# Antibody contacts on a phage integrase SAM-like domain

A protein surface crowded with lysine and arginine is awkward to cover. These side chains are long, mobile and well hydrated, and a binder has to make up for the water it strips from them. Such a site is the problem posed by the phage integrase SAM-like domain-containing protein from Prevotella, whose sequence here may be a single domain of the full protein. The binder is an antibody Fv with a heavy chain (HC) and a light chain (LC). However believable they look, all structures and binding effects here are computed, not measured.

Target sequence: MSTTFKAVVYAHHKKADGTYNVKIRVTHNRQRRHIATNIFVTKEELTRGLKIKSAKVNDLLKKEITKYQEITATIPTAKASCMGVAEVVEYISNYERTHSVFNLDFIEFSRQITDEYIKAGRVGTAKSYECTIKALVRWLKREHLYINEIMVQFLTDFYLWINFYLCGIKHN

Starting Fv: VH: QITLKESGPTLVKPTQTLTLTCTFSGFSLTTDGVGISWIRQPPGKALEWLALIYYNDVKINNPSLKSRLTVTKDTSKNQVVLTMTNMDPVDTATYYCARIGSDGLLDYWGQGTLVTVSS VL: DIQMTQSPSSLSTSVGDRVTITCRASQGIDNDLAWYQQKPGKAPKLLIYEASILRSGVASRFSGSGSGTDFTFTISSLQPEDVATYFCQQDDALPWTFGQGTKLEIK

Computed backbone of the complex, before any changes:
């Protein structure tokens, strides 16, 4: 049982701005389905026959296809043989969504929120967030914190540290 | 049951305009990705793709026939119309309409209609 | 335009024989090749797509192989009802183009 992938451009996928959305055609168990990419091509990047002629675009699509091949390879062979193409596409979509969520940098995100409050004129709120971020960075001794590191024990350790730090400041 | 049927004149004089109608049933030309293609076959020769029209009115003609071809649709009547101008005896052929499925295949064809171009 | 060249143009053979028809594209078309059967006075019938995938309801004696430019269509054991013209089509690029066909007859 094998799943195959091919980058395709169809005339009926032409957007109002004149670009074409590139789709990945997935063939599995004698069925076809398409995955929309976030890759768009201009008419100048296409042959008259709607073949992609840009080497840069073709290289990006090869990377995308390799990613889908690797994701599909995580499906157990016995399960894959019973799946339709729609289930394979759903599996790929869910895989990408799940892994994207795990990569959020909490400190970076918190600084973005702080900046938005400053731009909105909410300087008092922004200063409160900034103080908390500075304390967190001082305790961590690094500028990055991914949300999958924030567990109950992590919060407990920070709470104990902040109480000690604040208590020490007040006595001095 | 998906079916397609071509209708129109069987004899056309040189320089006249040919108009063929494809009437289909068992599907709607409103489904995403579905279209109709026109193909012809001269007697004893290879099939030649003429034109296509998709559900969203995107159209493409074979460049070898340039502006001789016009394809239109009437979604409410389940019809697609091919118009071909300045007919010549070399255009004598059996004309087919075929469905383009959402998977991109020419999966159902009409029986075809023979059009003879002669004085 | 992509030219499709079929070989042979006609073939006469016996019931039960293995039949092989080839199709060559003038440039690479990956596996975007279809095979059709056309009986006299009838519409073409799609048998095989993506070079090797048998359409649902098509007899298992039909098969296809190849990629790039060289493609092969095979009937493993010819039956009387297989008398027809067979042709290939590329659907990799517009305009879609067809082979000239192979007329298959029984001796």
């Amino acid at each position: 049982m094998s799943t195959t992938f091919k980058a395709v451009v169809y005339a009926h996928h032409k957007k109002a701005d004149g670009t074409y959305n590139v789709k990945i055609r997935v063939t599995h168990n004698r069925q076809r389905r398409h995955i929309a990419t976030n890759i768009f091509v201009t008419k100048e990047e296409l042959t008259r026959g709607l073949k992609i002629k840009s080497a840069k675009v073709n290289d990006l699509l090869k990377k995308e296809i390799t990613k889908y091949q690797e994701i599909t390879a995580t499906i157990p062979t016995a399960k894959a043989s019973c799946m339709g193409v729609a289930e394979v596409v759903e599996y790929i979509s869910n895989y990408e969504r799940t892994h994207s969520v795990f990569n959020l940098d909490f400190i970076e995100f918190s600084r973005q929120i702080t900046d938005e409050y400053i731009k909105a004129g909410r300087v008092g709120t922004a200063k409160s967030y900034e103080c908390t971020i500075k304390a967190l960075v001082r305790w961590l001794k690094r500028e990055h914190l991914y949300i999958n590191e924030i567990m109950v024990q992590f919060l407990t350790d920070f709470y104990l540290w902040i109480n000690f730090y604040l208590c020490g400041i007040k006595h001095n | 049951q998906i079916t397609l049927k071509e209708s129109g004149p069987t004899l056309v004089k040189p320089t006249q305009t040919l108009t063929l109608t494809c009437t289909f049933s068992g599907f709607s030309l409103t489904t995403d990705g579905v279209g109709i293609s026109w193909i012809r076959q001269p007697p004893g020769k290879a099939l030649e793709w003429l034109a296509l029209i998709y559900y969203n009115d995107v159209k493409i003609n074979n460049p070898s026939l340039k502006s001789r071809l016009t394809v239109t649709k009437d979604t409410s009547k389940n019809q697609v119309v091919l118009t071909m101008t300045n007919m010549d005896p070399v255009d004598t052929a059996t004309y087919y309409c075929a469905r383009i499925g959402s998977d991109g295949l020419l999966d159902y064809w009409g029986q075809g209609t023979l059009v003879t171009v002669s004085s | 335009d992509i030219q499709m060249t079929q070989s042979p143009s006609s073939l006469s053979t016996s019931v039960g024989d293995r039949v092989t028809i080839t199709c060559r594209a003038s440039q690479g078309i990956d596996n975007d090749l279809a095979w059709y059967q056309q009986k006299p006075g009838k519409a073409p019938k799609l048998l095989i797509y993506e070079a090797s995938i048998l359409r649902s309801g098509v007899a298992s004696r039909f098969s296809g192989s190849g990629s790039g430019t060289d493609f092969t269509f095979t009937i493993s054991s010819l039956q009387p009802e297989d008398v027809a013209t067979y042709f290939c089509q590329q659907d990799d690029a517009l305009p879609w183009t067809f082979g000239q066909g192979t007329k298959l007859e029984i001796k």

Residues are numbered sequentially along each chain, not by an antibody scheme. On the target, strands supply Thr4, Lys6, Arg25, Thr27, Arg32 and His34, while loops supply Tyr10 to His12, Arg30, and Arg48 to Lys51. Each round tests a mutation against the parent, the best design so far.

## The heavy-chain CDRs

Round 1 makes HC S102E in CDR-H3, and computed binding stays about level. The serine only grazes target His34, and the glutamate finds no lasting partner. An extra negative charge apparently does little, even against a basic site, if it pairs with nothing. The starting design remains the parent.

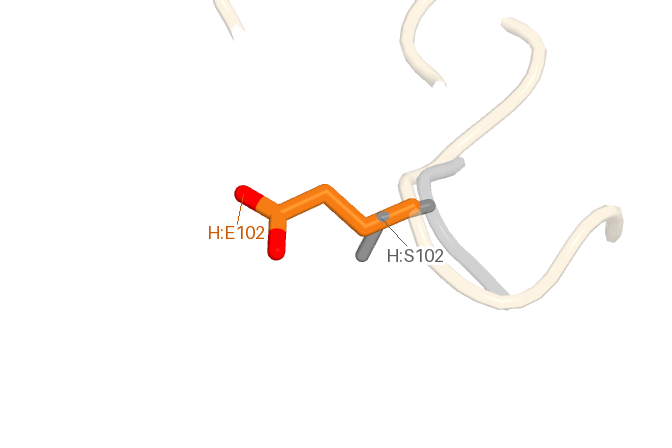
HC S102E, with no target residue near enough to draw; close-ups show the old side chain in gray, the new one in orange and target residues in blue. In every panel, a dashed line is a polar contact in that particular model; the text follows the consensus of the predictions, so the two can differ.

Round 2 tests HC N56G in CDR-H2, and the variant is predicted to bind far more weakly. In the parent, HC Asn56 hydrogen-bonds to the backbone of target His12. The glycine variant cannot be placed reliably on the target, so its contacts are unknown. Removing the amide probably costs that bond and may also loosen the loop. Asparagine stays.

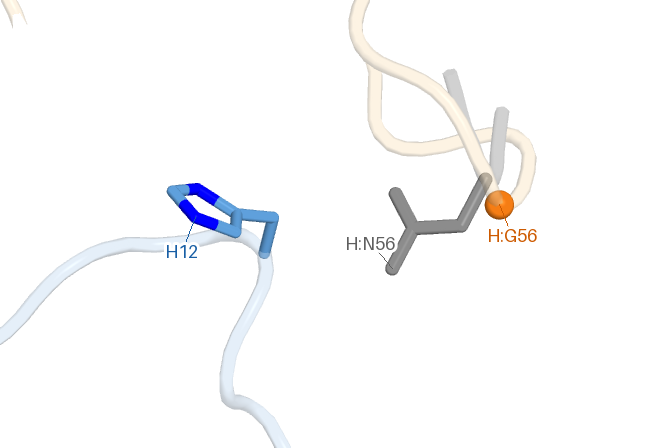
HC N56G beside target His12, with the variant laid onto the parent's pose.

With HC V34M in CDR-H1, round 3 leaves predicted affinity essentially unchanged. Neither the branched valine nor the longer, more flexible methionine keeps in touch with the target, so the added reach seems to go unused. The mutation is not kept.

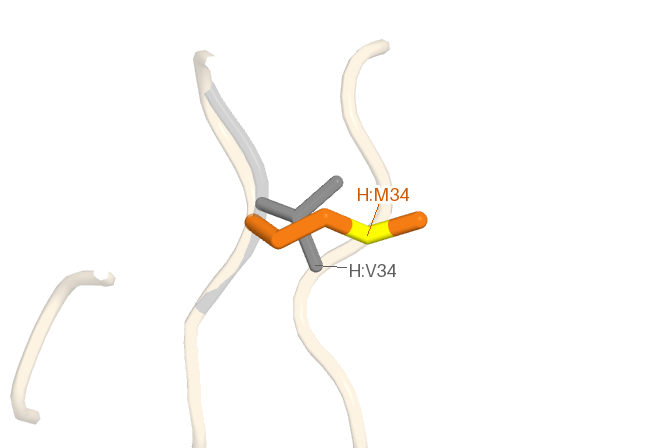
HC V34M, with no target residue close enough to show.

Round 4 returns to CDR-H3 with HC S102T, which comes out roughly even in the prediction. Threonine keeps a hydroxyl and adds a methyl group, but serine's faint touch on target His34 does not become a stable contact. Together with the glutamate result, this suggests that the position contributes little. Serine is retained.

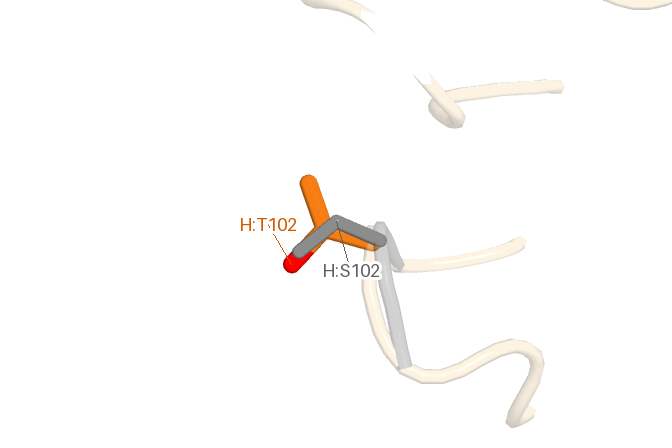
HC S102T, with no target residue within drawing distance.

## CDR-L1 and CDR-H3

In round 5, LC D30A in CDR-L1 is predicted to diminish binding sharply. The aspartate lies against target Lys6, on a strand, and forms a salt bridge with it. Alanine offers no charge to the lysine's ammonium group, and the variant yields no trustworthy model of the complex. The missing ion pair is the likely cause, and the parent stands.

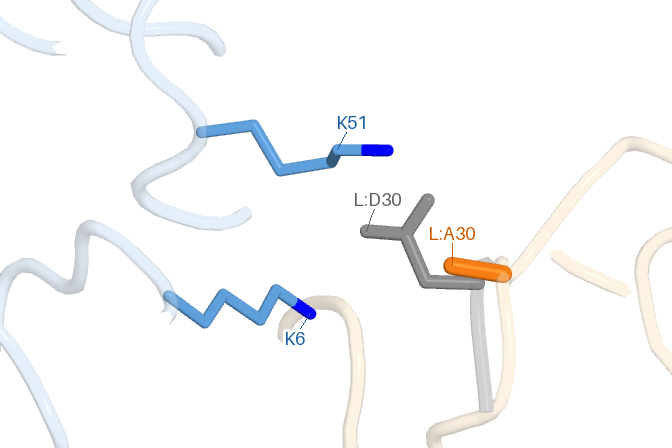
LC D30A with target Lys6 and Lys51.

Round 6 introduces HC G104Q in CDR-H3, and predicted affinity increases. The glycine has no consistent contact, whereas glutamine rests against target Tyr10. Elsewhere, LC Leu94 gains contact with target Leu50. Glutamine's methylenes and flat amide can lie along an aromatic ring while remaining comfortable near water, which may explain the gain. This variant becomes the parent.

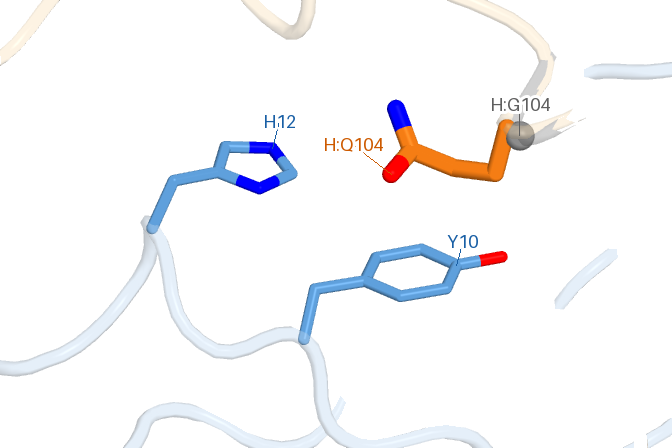
HC G104Q with target Tyr10 and His12.

Round 7 changes the same position with HC Q104F, and computed binding goes down steeply. Glutamine's contact with target Tyr10 gives way to a complex too uncertain to interpret. Aromatic rings often pair well, but a bulky, rigid phenylalanine may not fit where a slender polar chain does. HC Gln104 carries forward.

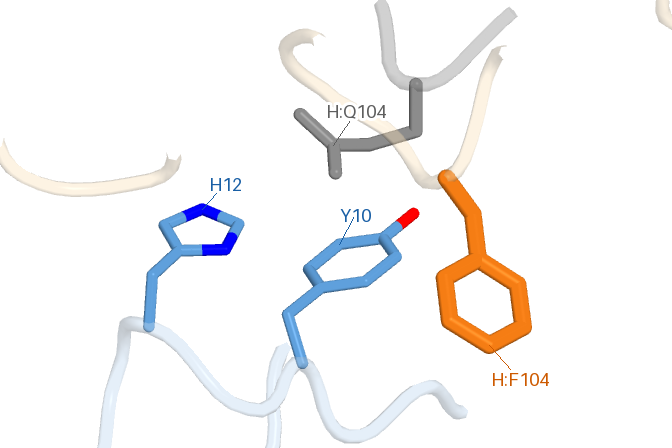
HC Q104F with target Tyr10 and His12.

## CDR-L3 and CDR-H1

LC D92Y, in CDR-L3, comes out behind in the prediction for round 8. The aspartate forms salt bridges with target Lys6 and Lys51. Tyrosine still leans on Lys51 and hydrogen-bonds to it through its own backbone, but the ion pairs are gone. LC Asp32 also loses its packing against target Lys6, as does LC Leu94 against target Gly49 and Leu50. The new bond seems a poor exchange for the charge, and the mutation is dropped.

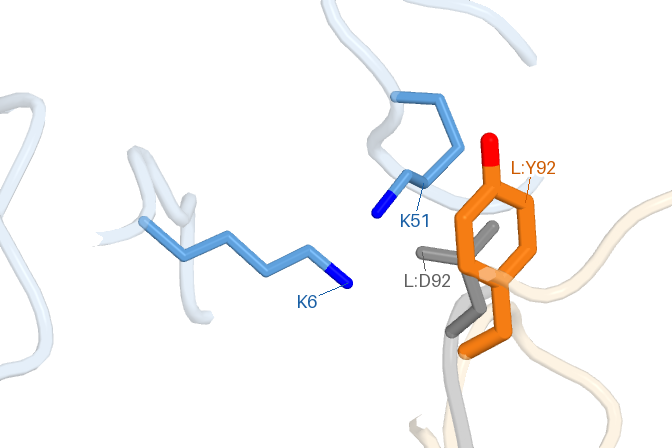
LC D92Y with target Lys6 and Lys51.

Round 9 tries HC D32E in CDR-H1, with no appreciable change in computed binding. The mutation keeps the carboxylate and moves it one methylene farther out. Neither acid engages the target steadily, so their length presumably matters little. The parent is unchanged.

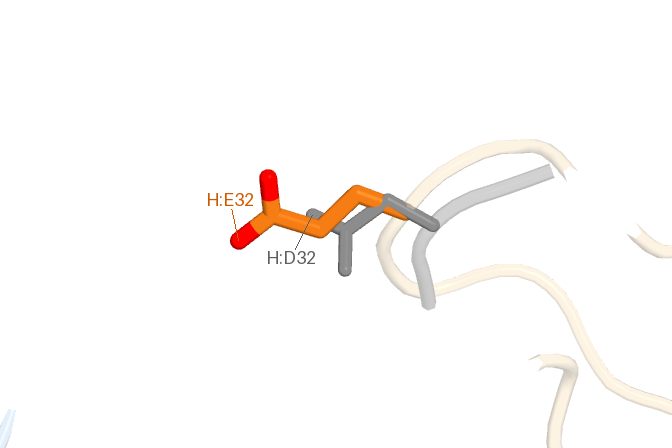
HC D32E, with no target residue near enough to appear.

Next door, HC G33H in round 10 is predicted to bind about as tightly as the parent. Glycine just brushes target His12, and histidine settles on no partner. Contacts shift across the interface: packing against target Lys6 passes from LC Asp32 to LC Asp30, and packing against target Arg32 passes from LC Glu50 to LC Tyr49. That tyrosine also loses its hydrogen bond to the backbone of target Arg30. These changes may roughly cancel, and glycine stays.

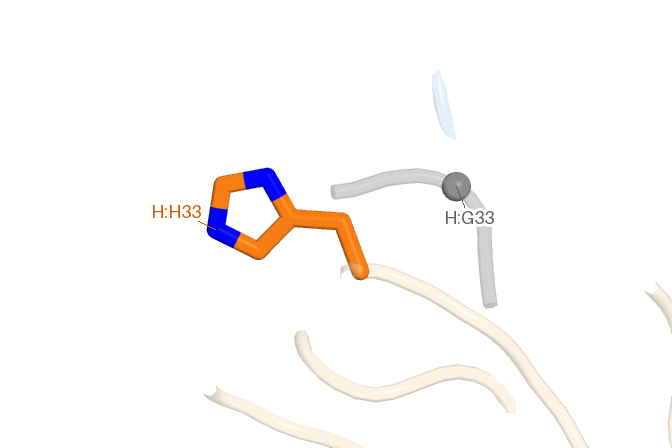
HC G33H, with the parent laid onto the new pose and no target residue close enough to draw.

Round 11 makes LC D92F in CDR-L3, and predicted affinity decreases. Like tyrosine, phenylalanine touches target Lys51 and bonds to it through the binder's backbone, while giving up the salt bridges to target Lys6 and Lys51. LC Asp32 again stops packing against Lys6, and the backbone of LC Leu54 loses its hydrogen bond to target Arg30. Both aromatics fall behind, with or without a hydroxyl, which points to the charge as the useful feature. Aspartate is kept.

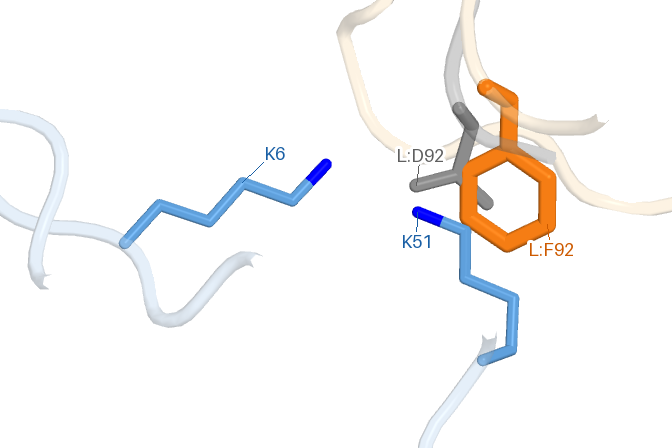
LC D92F with target Lys6 and Lys51.

In round 12, the neighbouring mutation LC A93D is predicted to diminish binding. Alanine sits against target Lys51. The aspartate touches both Lys51 and target Gly49, yet forms no salt bridge. Meanwhile LC Leu94 loses its backbone-to-backbone hydrogen bond with Gly49 and its contact with target Leu50. The larger, charged side chain seems to disturb the fit between the loops without earning an ion pair, so alanine remains.

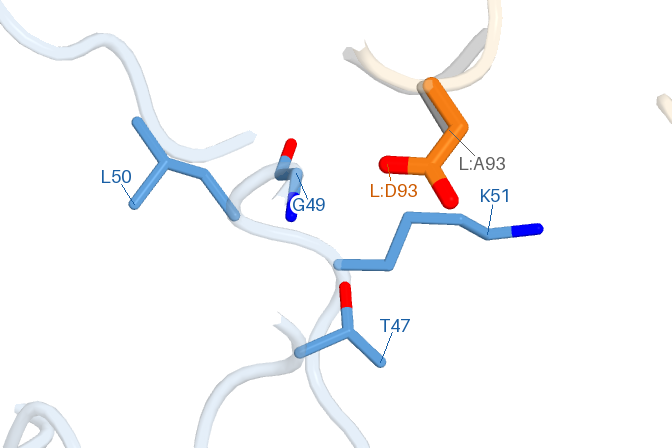
LC A93D with target Thr47, Gly49, Leu50 and Lys51.

Round 13 moves along CDR-L3 to LC L94M, and computed binding holds about steady. Methionine preserves leucine's main-chain hydrogen bond and packing with target Gly49, though not its contact with target Leu50. HC Pro63, in the framework, also parts from target Arg48. The backbone bond may therefore matter more than the exact shape of this hydrophobic side chain. The parent keeps leucine.

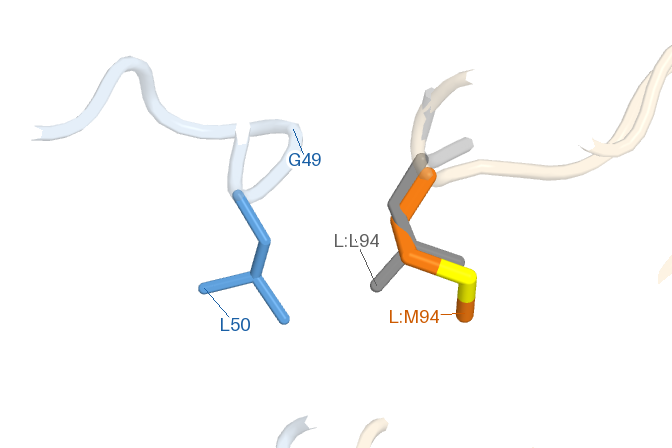
LC L94M with target Gly49 and Leu50.

## CDR-H2, CDR-H3 and CDR-L1

Round 14 tests HC V58A in CDR-H2, and the variant is predicted to bind more tightly. Alanine touches target Ala11 and His12 just as valine does. The differences appear nearby, where HC Asn56 now nestles against His12 and HC Ile60 reaches target Leu50. Trimming the branched side chain plausibly lets the loop settle closer to the target. This design, which also carries HC G104Q, becomes the parent.

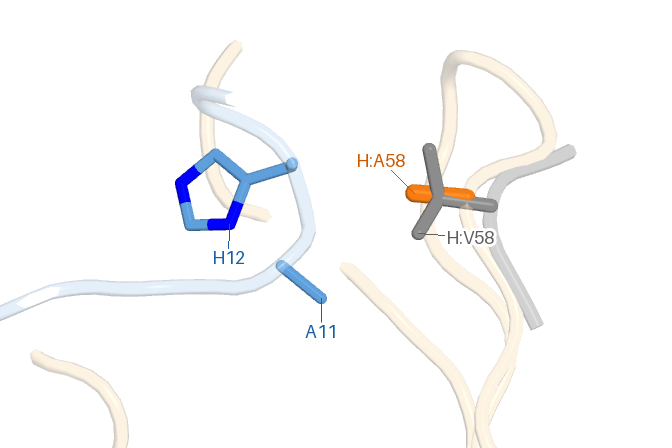
HC V58A with target Ala11 and His12.

With HC Q104T in CDR-H3, round 15 comes out far behind in the prediction. Threonine contacts target Tyr10 as glutamine does, so the contacts alone do not explain the drop. Since glycine, phenylalanine and threonine all trail glutamine, the position may need a combination of reach, flexibility and a polar tip. Glutamine is retained.

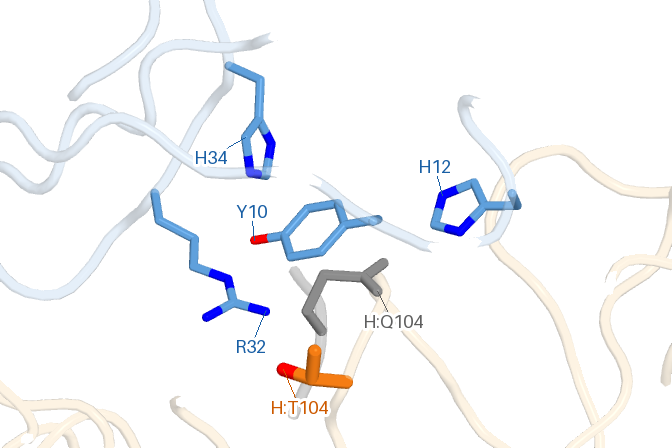
HC Q104T with target Tyr10, His12, Arg32 and His34.

Round 16 places LC D32W in CDR-L1, and predicted affinity decreases greatly. The aspartate lies against target Lys6 and pairs its charge with both Lys6 and target Arg25. With tryptophan, no dependable binding arrangement emerges. The indole removes the charge and adds considerable bulk, and either could be responsible. The mutation is discarded.

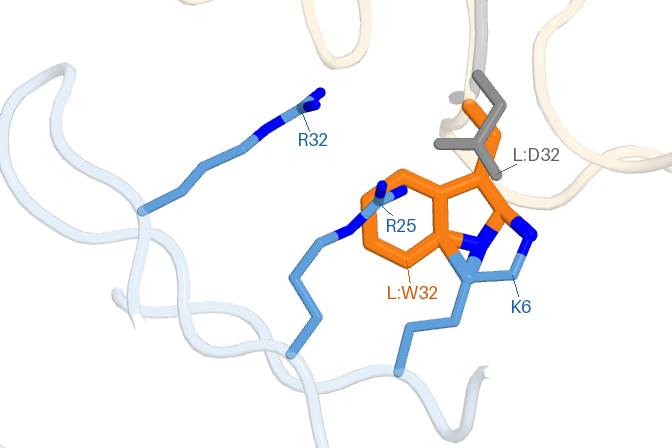
LC D32W with target Lys6, Arg25 and Arg32.

Round 17 makes HC Y54S in CDR-H2, and computed binding goes down. The parent's tyrosine covers target Ala11 and His12, while serine reaches only His12. The surroundings rearrange: the backbone of HC Gly33 gains hydrogen bonds to target His12 and His13, and HC Leu52 meets His12. However, HC Tyr55 and HC Asn56 lose their packing against that histidine, and Asn56 loses its bond to the target backbone. The aromatic ring appears to support the way the whole loop holds His12, and tyrosine stays.

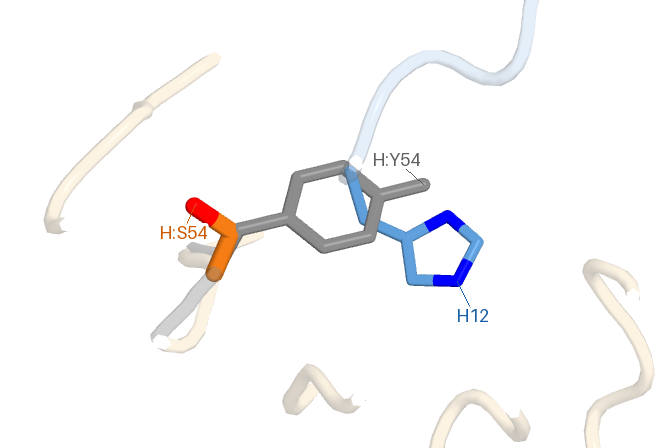
HC Y54S beside target His12, with the parent laid onto the new pose.

## The whole interface

The best design overall is the one from round 14, HC V58A/G104Q, with an unchanged light chain. It is predicted to bind far more tightly than the starting Fv, and its interface is modelled with moderate confidence.

Final Fv: VH: QITLKESGPTLVKPTQTLTLTCTFSGFSLTTDGVGISWIRQPPGKALEWLALIYYNDAKINNPSLKSRLTVTKDTSKNQVVLTMTNMDPVDTATYYCARIGSDQLLDYWGQGTLVTVSS VL: DIQMTQSPSSLSTSVGDRVTITCRASQGIDNDLAWYQQKPGKAPKLLIYEASILRSGVASRFSGSGSGTDFTFTISSLQPEDVATYFCQQDDALPWTFGQGTKLEIK

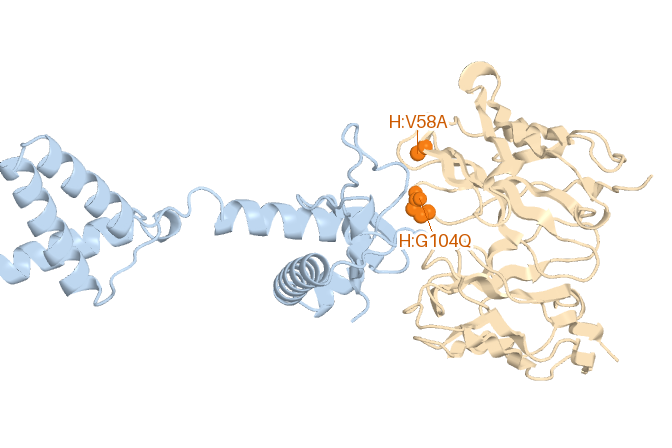
The final complex, with the target in pale blue, the binder in pale orange and the side chains of HC V58A/G104Q as orange spheres.

Against the target's basic residues, the predictions favor carboxylates placed where they can form salt bridges. LC Asp30 faces target Lys6, LC Asp32 faces target Lys6 and Arg25, and LC Asp92 faces target Lys6 and Lys51. Every neutral replacement tried at these positions lowers predicted affinity. LC Glu50 pairs with target Arg25 and Arg32 and hydrogen-bonds to target Thr27, although no round tests its importance. Negative charge alone does not appear to be enough, since a new acid makes no clear difference at HC position 102 and diminishes computed binding at LC position 93.

Along the target loop from Tyr10 to His12, the predictions favor a close fit of shape and hydrogen bonding. That means an aromatic HC Tyr54, the amide of HC Asn56 bonded to the target backbone, a small HC Ala58, and a long, flexible HC Gln104 against target Tyr10. At the target loop from Gly49 to Lys51, they favor a small LC Ala93 and an intact backbone hydrogen bond from LC position 94, where leucine and methionine serve about equally.

The predictions argue against trading the paired acids for alanine or aromatics, cutting back HC Tyr54 or HC Asn56, and putting phenylalanine or threonine at HC position 104. The mutations tried at HC positions 32 to 34 and 102, which scarcely meet the target, leave computed binding about where it is.